Designing a minibinder against Mini-circle protein

The surface of Mini-circle protein covered by this binder combines helices bearing tryptophan, histidine and arginine with loops rich in glycine and aspartate. It offers aromatic rings to lean on, charges to pair with and polar groups for hydrogen bonds.

Target sequence: MALSDVEPRLDSADPARQLVAYLDYYRATVARKTAGLTDDELRTSRLPSGWTPLGLLSHLVHMEQRWFVWGFLAERVDEPWGDHAGGTDDGRWVEPDGVTAADLVARLHAGGERTTAILTSVPLETRGAVGGRFDADAGPPPTLAWIGFHVLQEYARHAGHLDIARELADGSTGE

Starting binder, 74 residues: MYEYDEEDFAFVYQRLLHRGVNLDNGEIDFDDFEATFEKYIRDRGLPAPDDYRAAYDRFQRMLRSGRLRRLAFS

The structures and binding effects described here were all computed, so they are plausible estimates and not measurements. Each variant was made from the running best, initially the starting binder, and its mutations were carried forward only if it scored above that design.

The first variant combined p.Phe11Thr, p.Phe73Tyr and p.Ser74Gly. Binder Phe11, in helix 1, lay against target Arg133 and Asp135. Phe73, in helix 4, touched target Trp146, and the terminal Ser74 hydrogen-bonded to target Arg66, Trp67 and Arg133. Predicted affinity held about level. Thr11 still reached Asp135, while the Trp146 and Arg66 contacts disappeared, suggesting that neither was essential.

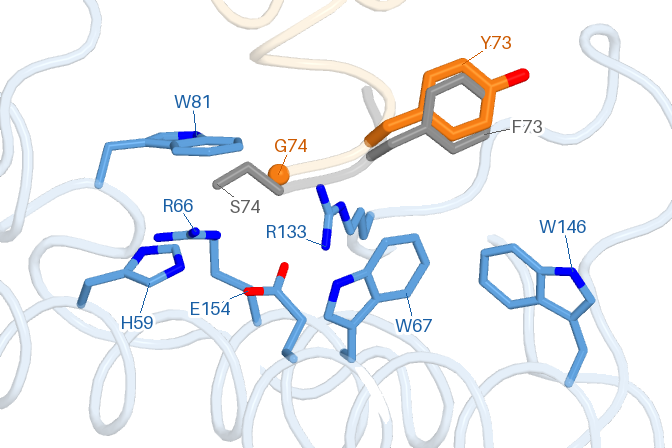
Binder p.Ser74Gly and p.Phe73Tyr, with old side chains in gray, new ones in orange, and target residues including Arg66 and Trp146 in blue. Only one of the repeated predictions is pictured each time, with dashes for its possible hydrogen bonds; the discussion ignores those that don't recur across predictions.

Next came p.Glu6His and p.Arg15Tyr in helix 1. Glu6 had no steady partner, whereas Arg15 formed salt bridges with target Asp135 and Asp137. Predicted affinity fell sharply, and the binder could not be placed reliably. Losing a positive charge beside this acidic loop was the likely cause.

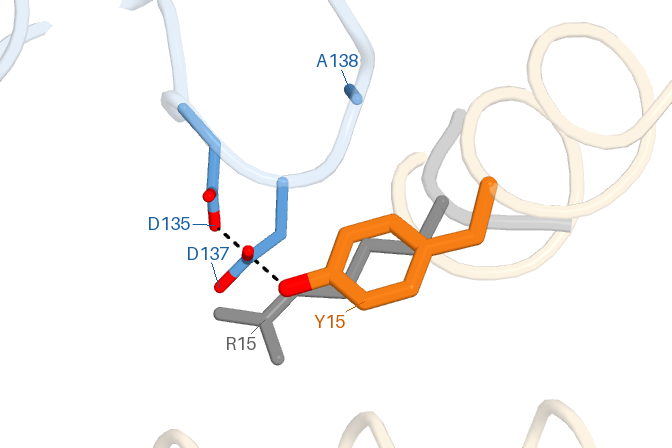
Binder p.Arg15Tyr with target Asp135, Asp137 and Ala138.

Another variant joined p.Phe11Thr to p.Ile28Leu and p.Arg67Lys. Phe11 touched target Arg133 and Asp135, the loop residue Ile28 had no lasting contact, and Arg67 in helix 4 hydrogen-bonded to target His84. It scored about even with the running best. Thr11 kept Asp135 and Lys67 settled against target Asp89, apparently a fair exchange.

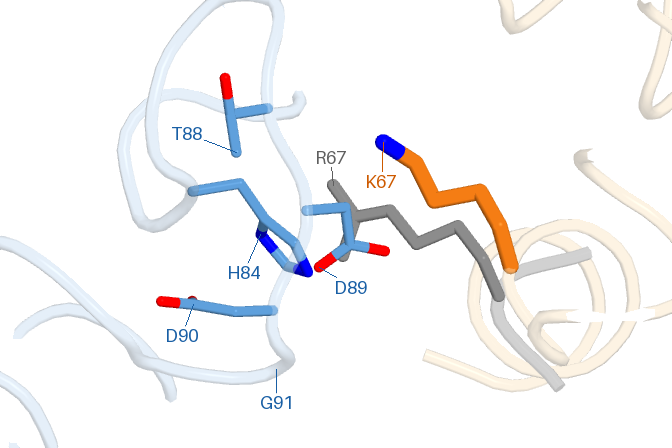
Binder p.Arg67Lys with target His84 and Asp89.

The mutations p.Glu7Lys, p.Phe11His and p.Asp43Leu replaced residues lying, respectively, against target Trp70, against Arg133 and Asp135, and near the like-charged Asp137. Predicted affinity decreased greatly, leaving no dependable bound structure. Any relief of charge repulsion was presumably outweighed.

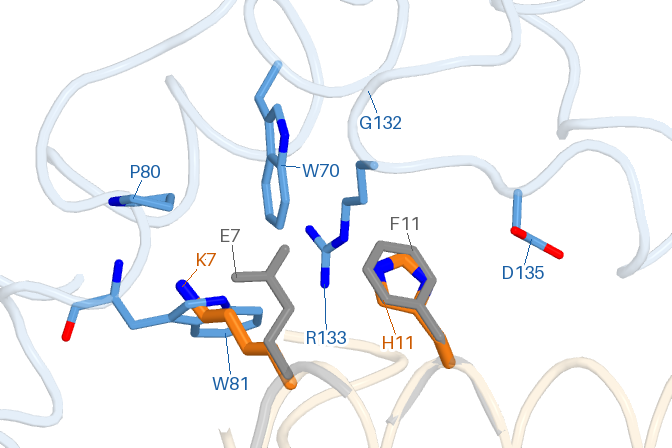
Binder p.Phe11His and p.Glu7Lys, overlaid on the earlier pose, with target Trp70, Trp81 and Arg133.

With p.His18Ile and p.Ser74Leu, two polar residues became hydrophobic. His18 in helix 1 had rested on target Ala138 and Gly139, and Ser74 had bonded to target Arg66, Trp67 and Arg133. The variant scored far below the running best, and its placement was uncertain. Leucine may have suited those polar groups poorly, though losing His18 could matter as much.

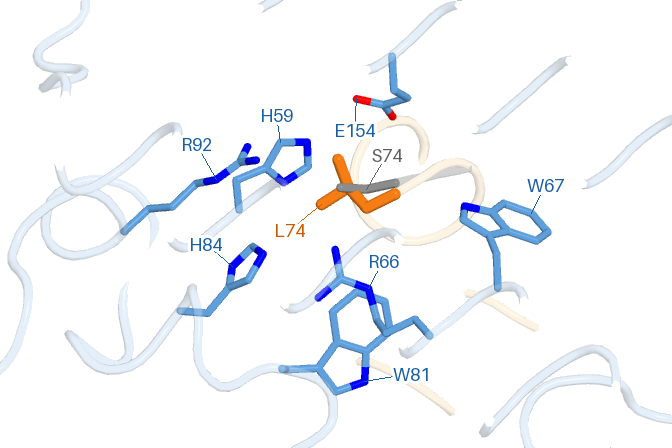
Binder p.Ser74Leu with target His59, Arg66 and Trp67.

Near the C-terminus, p.Arg67Val, p.Ala72Gly and p.Ser74Asn came together. Arg67 had bonded to target His84, the Ala72 backbone to target Arg133, and the Ser74 side chain to target Arg66. Predicted affinity fell steeply, with no clear binding arrangement. Valine and glycine both favor helices less than the residues they replaced, so helix 4 may have loosened.

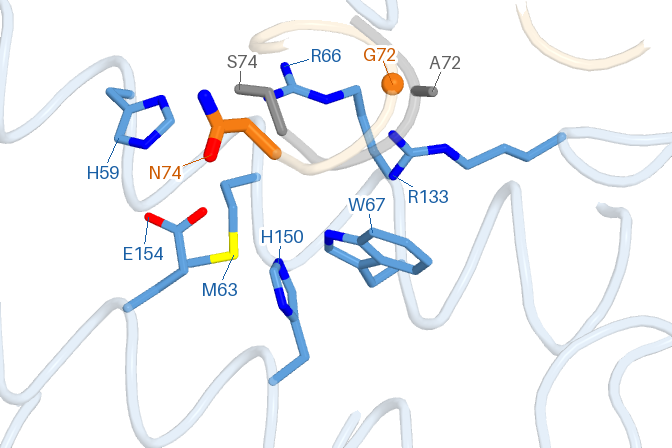
Binder p.Ser74Asn and p.Ala72Gly with target Arg66, Trp67 and Arg133.

The same region then received p.Arg70Asn, p.Phe73Glu and p.Ser74Gln. Arg70 had touched target Gly91, Phe73 target Trp146, and Ser74 target Arg66, Trp67 and Arg133. Predicted affinity rose, making this the running best. Gln74 kept serine's backbone bonds, and its longer side chain lay against target His59 and hydrogen-bonded to target His84. That reach plausibly outweighed the lost Gly91 and Trp146 contacts, although no mutation was tested alone.

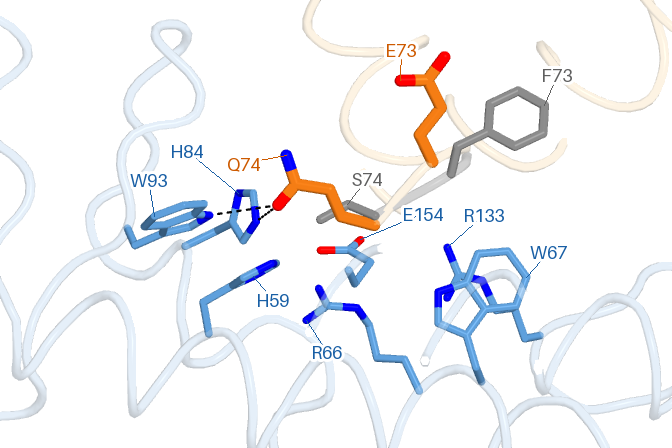
Binder p.Ser74Gln and p.Phe73Glu with target His59, Arg66 and His84.

On this background came p.Phe11Ile, p.Arg15Lys and p.Lys39Thr. Phe11 touched target Asp135, Arg15 paired with both Asp135 and Asp137, and Lys39 in helix 2 paired with Asp137. The variant scored far below the running best and had no trustworthy pose. Lysine keeps arginine's charge but lacks its broad hydrogen-bonding head, which, with Lys39 also gone, may have weakened the hold on the loop.

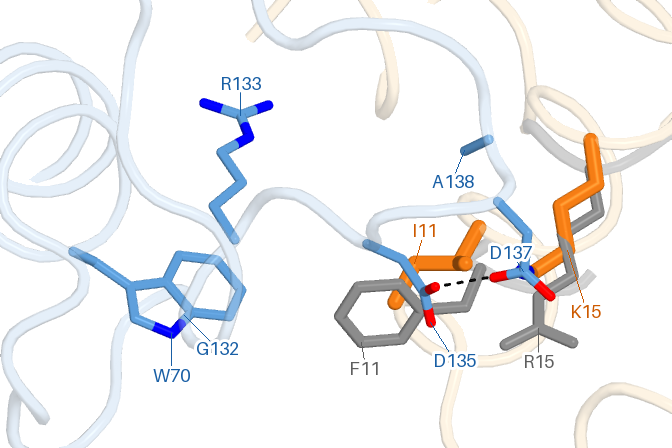
Binder p.Arg15Lys and p.Phe11Ile with target Asp135 and Asp137.

Pairing p.Glu7Val with p.Arg15Tyr altered the residue on target Trp70 and the one bridging target Asp135 and Asp137. A large decrease in predicted affinity followed, with no settled pose. Both variants carrying Tyr15 had now fared alike, pointing to the missing salt bridges.

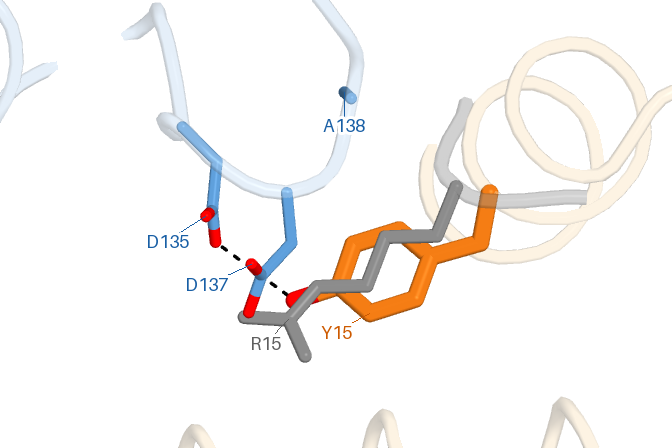
Binder p.Arg15Tyr beside target Asp135 and Asp137.

In the variant with p.Phe11Asn and p.Gln74Met, the outgoing phenylalanine had touched target Asp135, and the glutamine side chain had reached target His59 and His84. Predicted affinity fell a long way, and no reliable complex emerged. Methionine cannot reproduce glutamine's amide hydrogen bonds, though Asn11 may also have contributed.

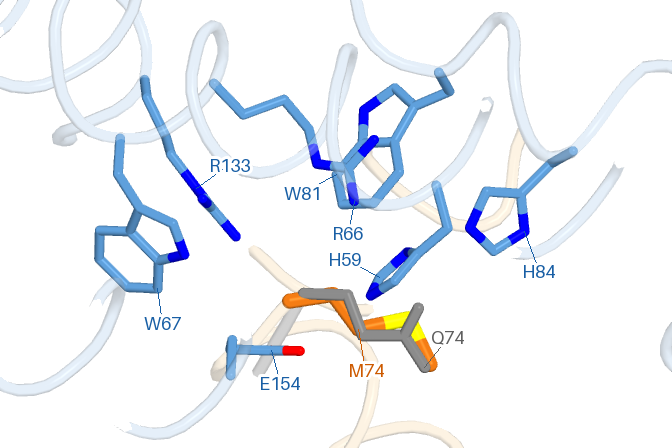
Binder p.Gln74Met with target His59 and His84.

Charges shifted with p.His18Glu, p.Ala72Glu and p.Glu73Arg. His18 had covered target Ala138 and Gly139, while the backbones of Ala72 and Glu73 bonded to target Arg133 and His150, respectively. This scored far below the running best and could not be positioned with confidence. One possibility is that the target's acidic loop repelled Glu18.

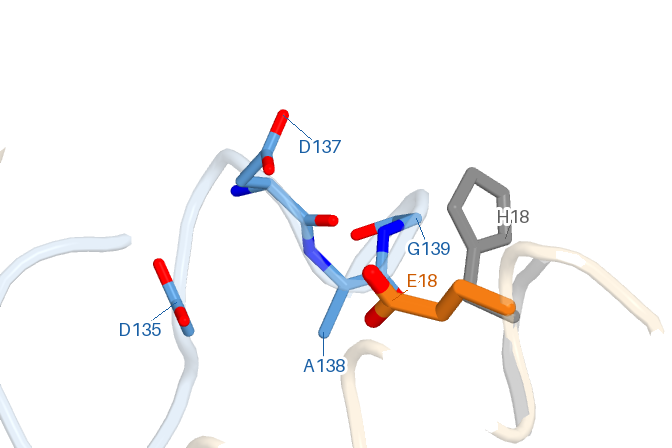
Binder p.His18Glu, overlaid on the earlier pose, with target Asp137, Ala138 and Gly139.

Then came p.Glu6Phe and p.Glu73Asn. Glu6 now sat near the like-charged target Asp89, and Glu73 bonded through its backbone to target His150. Predicted affinity increased, and both mutations were kept. Phe6 lay against target Trp81 and His84, Asn73 preserved the backbone bond, and binder Phe11 gained target Trp70, although Ala72 lost its bond to target Arg133. Trading repulsion for aromatic packing probably helped.

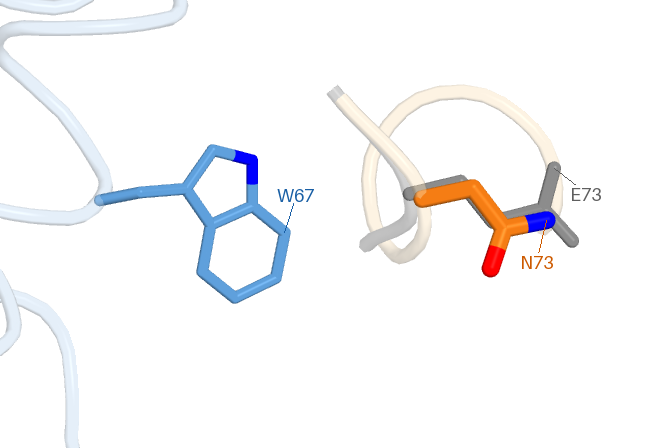
Binder p.Glu73Asn with target Trp67.

The next combination was p.Phe11Val, p.Lys39Ala and p.Arg44Glu. Phe11 contacted target Trp70, Arg133 and Asp135, Lys39 paired with target Asp137, and Arg44 in helix 2 grazed Asp135. Predicted affinity decreased sharply, leaving the pose unresolved. Removing positive charges and adding a negative one likely mismatched the acidic loop.

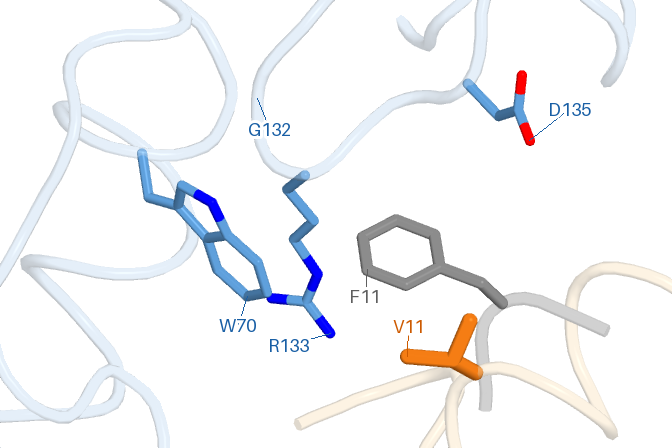
Binder p.Phe11Val with target Trp70, Arg133 and Asp135.

With p.Arg15Ser and p.Asn73Trp, the residues replaced were the partner of target Asp135 and Asp137 and the backbone partner of target His150. The variant scored far below the running best, with no credible placement. Losing Arg15 was again a likely reason, with tryptophan's bulk a possible extra burden.

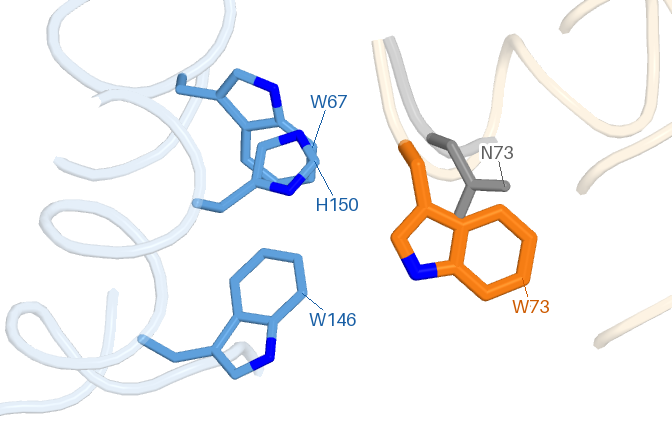
Binder p.Asn73Trp with target Trp67, Trp146 and His150.

Another set comprised p.Arg15Ala, p.Leu71Met and p.Ala72Ser. Arg15 held the same aspartates, Leu71 rested on target Trp81 and bonded through its backbone to target Arg133, and Ala72 brushed target Trp67 and Arg133. Predicted affinity fell heavily, and the binding geometry was unclear. Alanine cannot form salt bridges, which may suffice as an explanation and leaves the other mutations hard to judge.

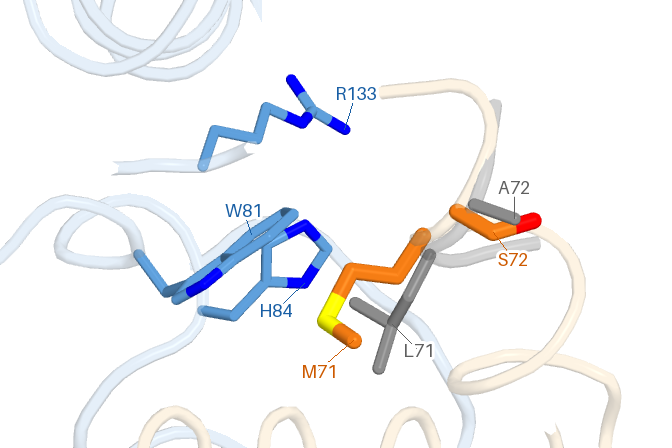
Binder p.Leu71Met and p.Ala72Ser with target Trp81, His84 and Arg133.

The mutations p.Arg42Ala, p.Arg44Lys and p.Gln74Ser followed. In helix 2, Arg42 had no regular partner and Arg44 skimmed target Asp135, while the terminal Gln74 side chain engaged target His59 and His84. Predicted affinity decreased. Ser74 kept backbone bonds to target Arg66 and Arg133 but lost Trp67 and both histidines, supporting the idea that glutamine's reach mattered.

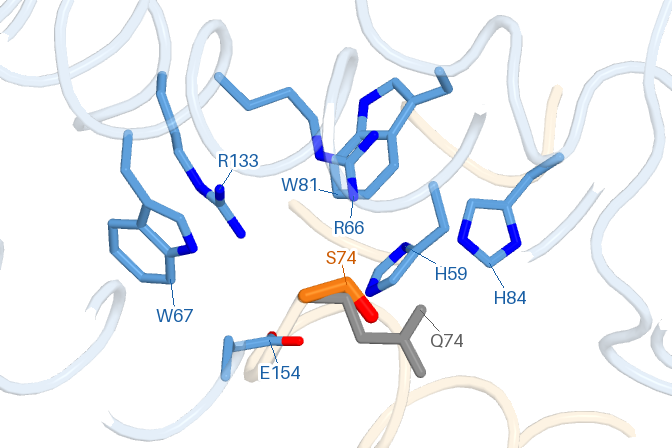
Binder p.Gln74Ser with target His59, Arg66 and His84.

Both p.Gln14Ser and p.Arg67Gly changed light contacts, those of Gln14 in helix 1 with target Ala138 and of Arg67 with target His84, Gly87 and Thr88. The variant scored below the running best. Binder Arg19 gained a salt bridge to target Asp137, and binder Met62 and Ser65 reached target Asp89, so the contacts did not explain the decline. Glycine may have destabilized helix 4.

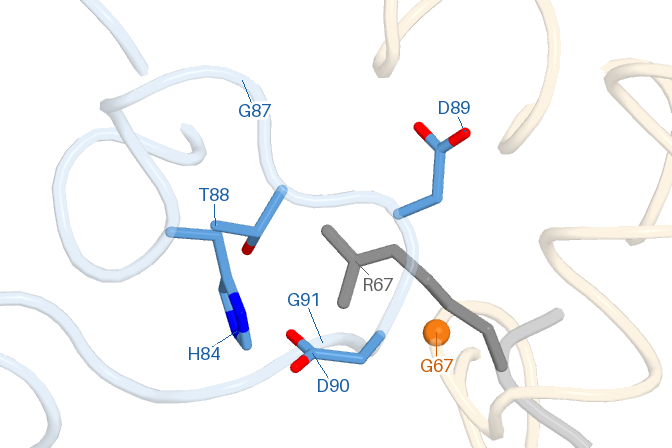
Binder p.Arg67Gly with target His84, Thr88 and Asp89.

A further variant carried p.Glu7Thr, p.Phe11Thr and p.Asn70Arg. Glu7 now leaned on target Trp81, Phe11 touched target Trp70, Arg133 and Asp135, and Asn70 had no stable contact. Predicted affinity rose, and this became the running best. Thr7 sat against Trp70 and hydrogen-bonded to Trp81, Thr11 kept only Asp135, and Arg70 just reached target Gly91. Binder Arg67 and Ala72 gained bonds to target Ala85 and Arg133, respectively, while Gln74 lost its Arg133 bond. Since Thr11 had appeared in neutral variants, Thr7 is a plausible contributor, though it was never isolated.

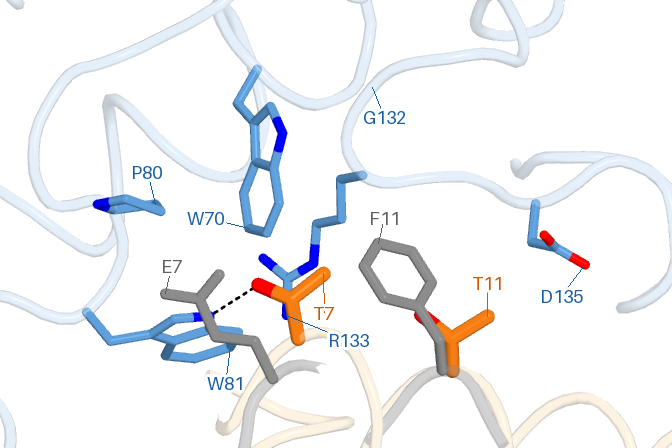
Binder p.Glu7Thr and p.Phe11Thr with target Trp70, Trp81 and Asp135.

That variant was the best overall, scoring far above the start with a confidently predicted interface. Its net mutations were p.Glu6Phe, p.Glu7Thr, p.Phe11Thr, p.Phe73Asn and p.Ser74Gln, since position 70 had returned to arginine.

Final binder: MYEYDFTDFATVYQRLLHRGVNLDNGEIDFDDFEATFEKYIRDRGLPAPDDYRAAYDRFQRMLRSGRLRRLANQ

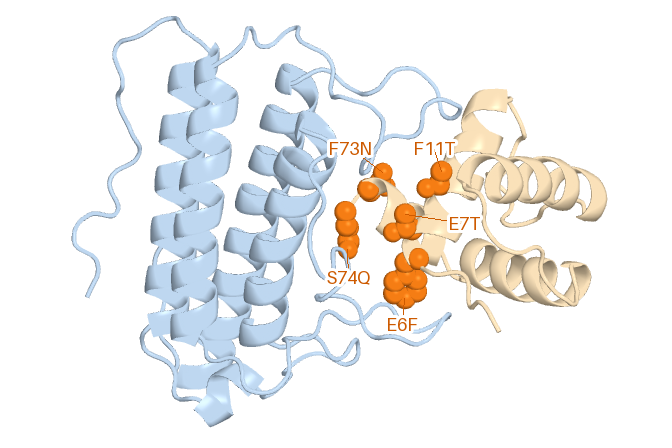
The final complex, with the target in pale blue, the binder in pale orange and side chains that differ from the start as orange spheres.

The predictions favored positive charge facing target Asp135 and Asp137, supplied by binder Arg15 with support from Lys39 and Arg44, and with His18 resting on the same loop. Around target Trp70, Trp81 and His84, they favored an aromatic ring at binder position 6, a small hydrogen-bonding side chain at 7 and the retained leucine at 71. Threonine sufficed at 11. Binder positions 72 and 73 bonded through their backbones, with alanine and asparagine serving well, while 74 did best with a long, neutral, polar glutamine reaching target His59 and His84.

Because mutations always came in groups, the warnings are inferences. The predictions argued most consistently against replacing binder Arg15, and more tentatively against acidic residues facing the target's acidic loop, glycine in helix 4, and hydrophobic side chains at the binder's C-terminal position.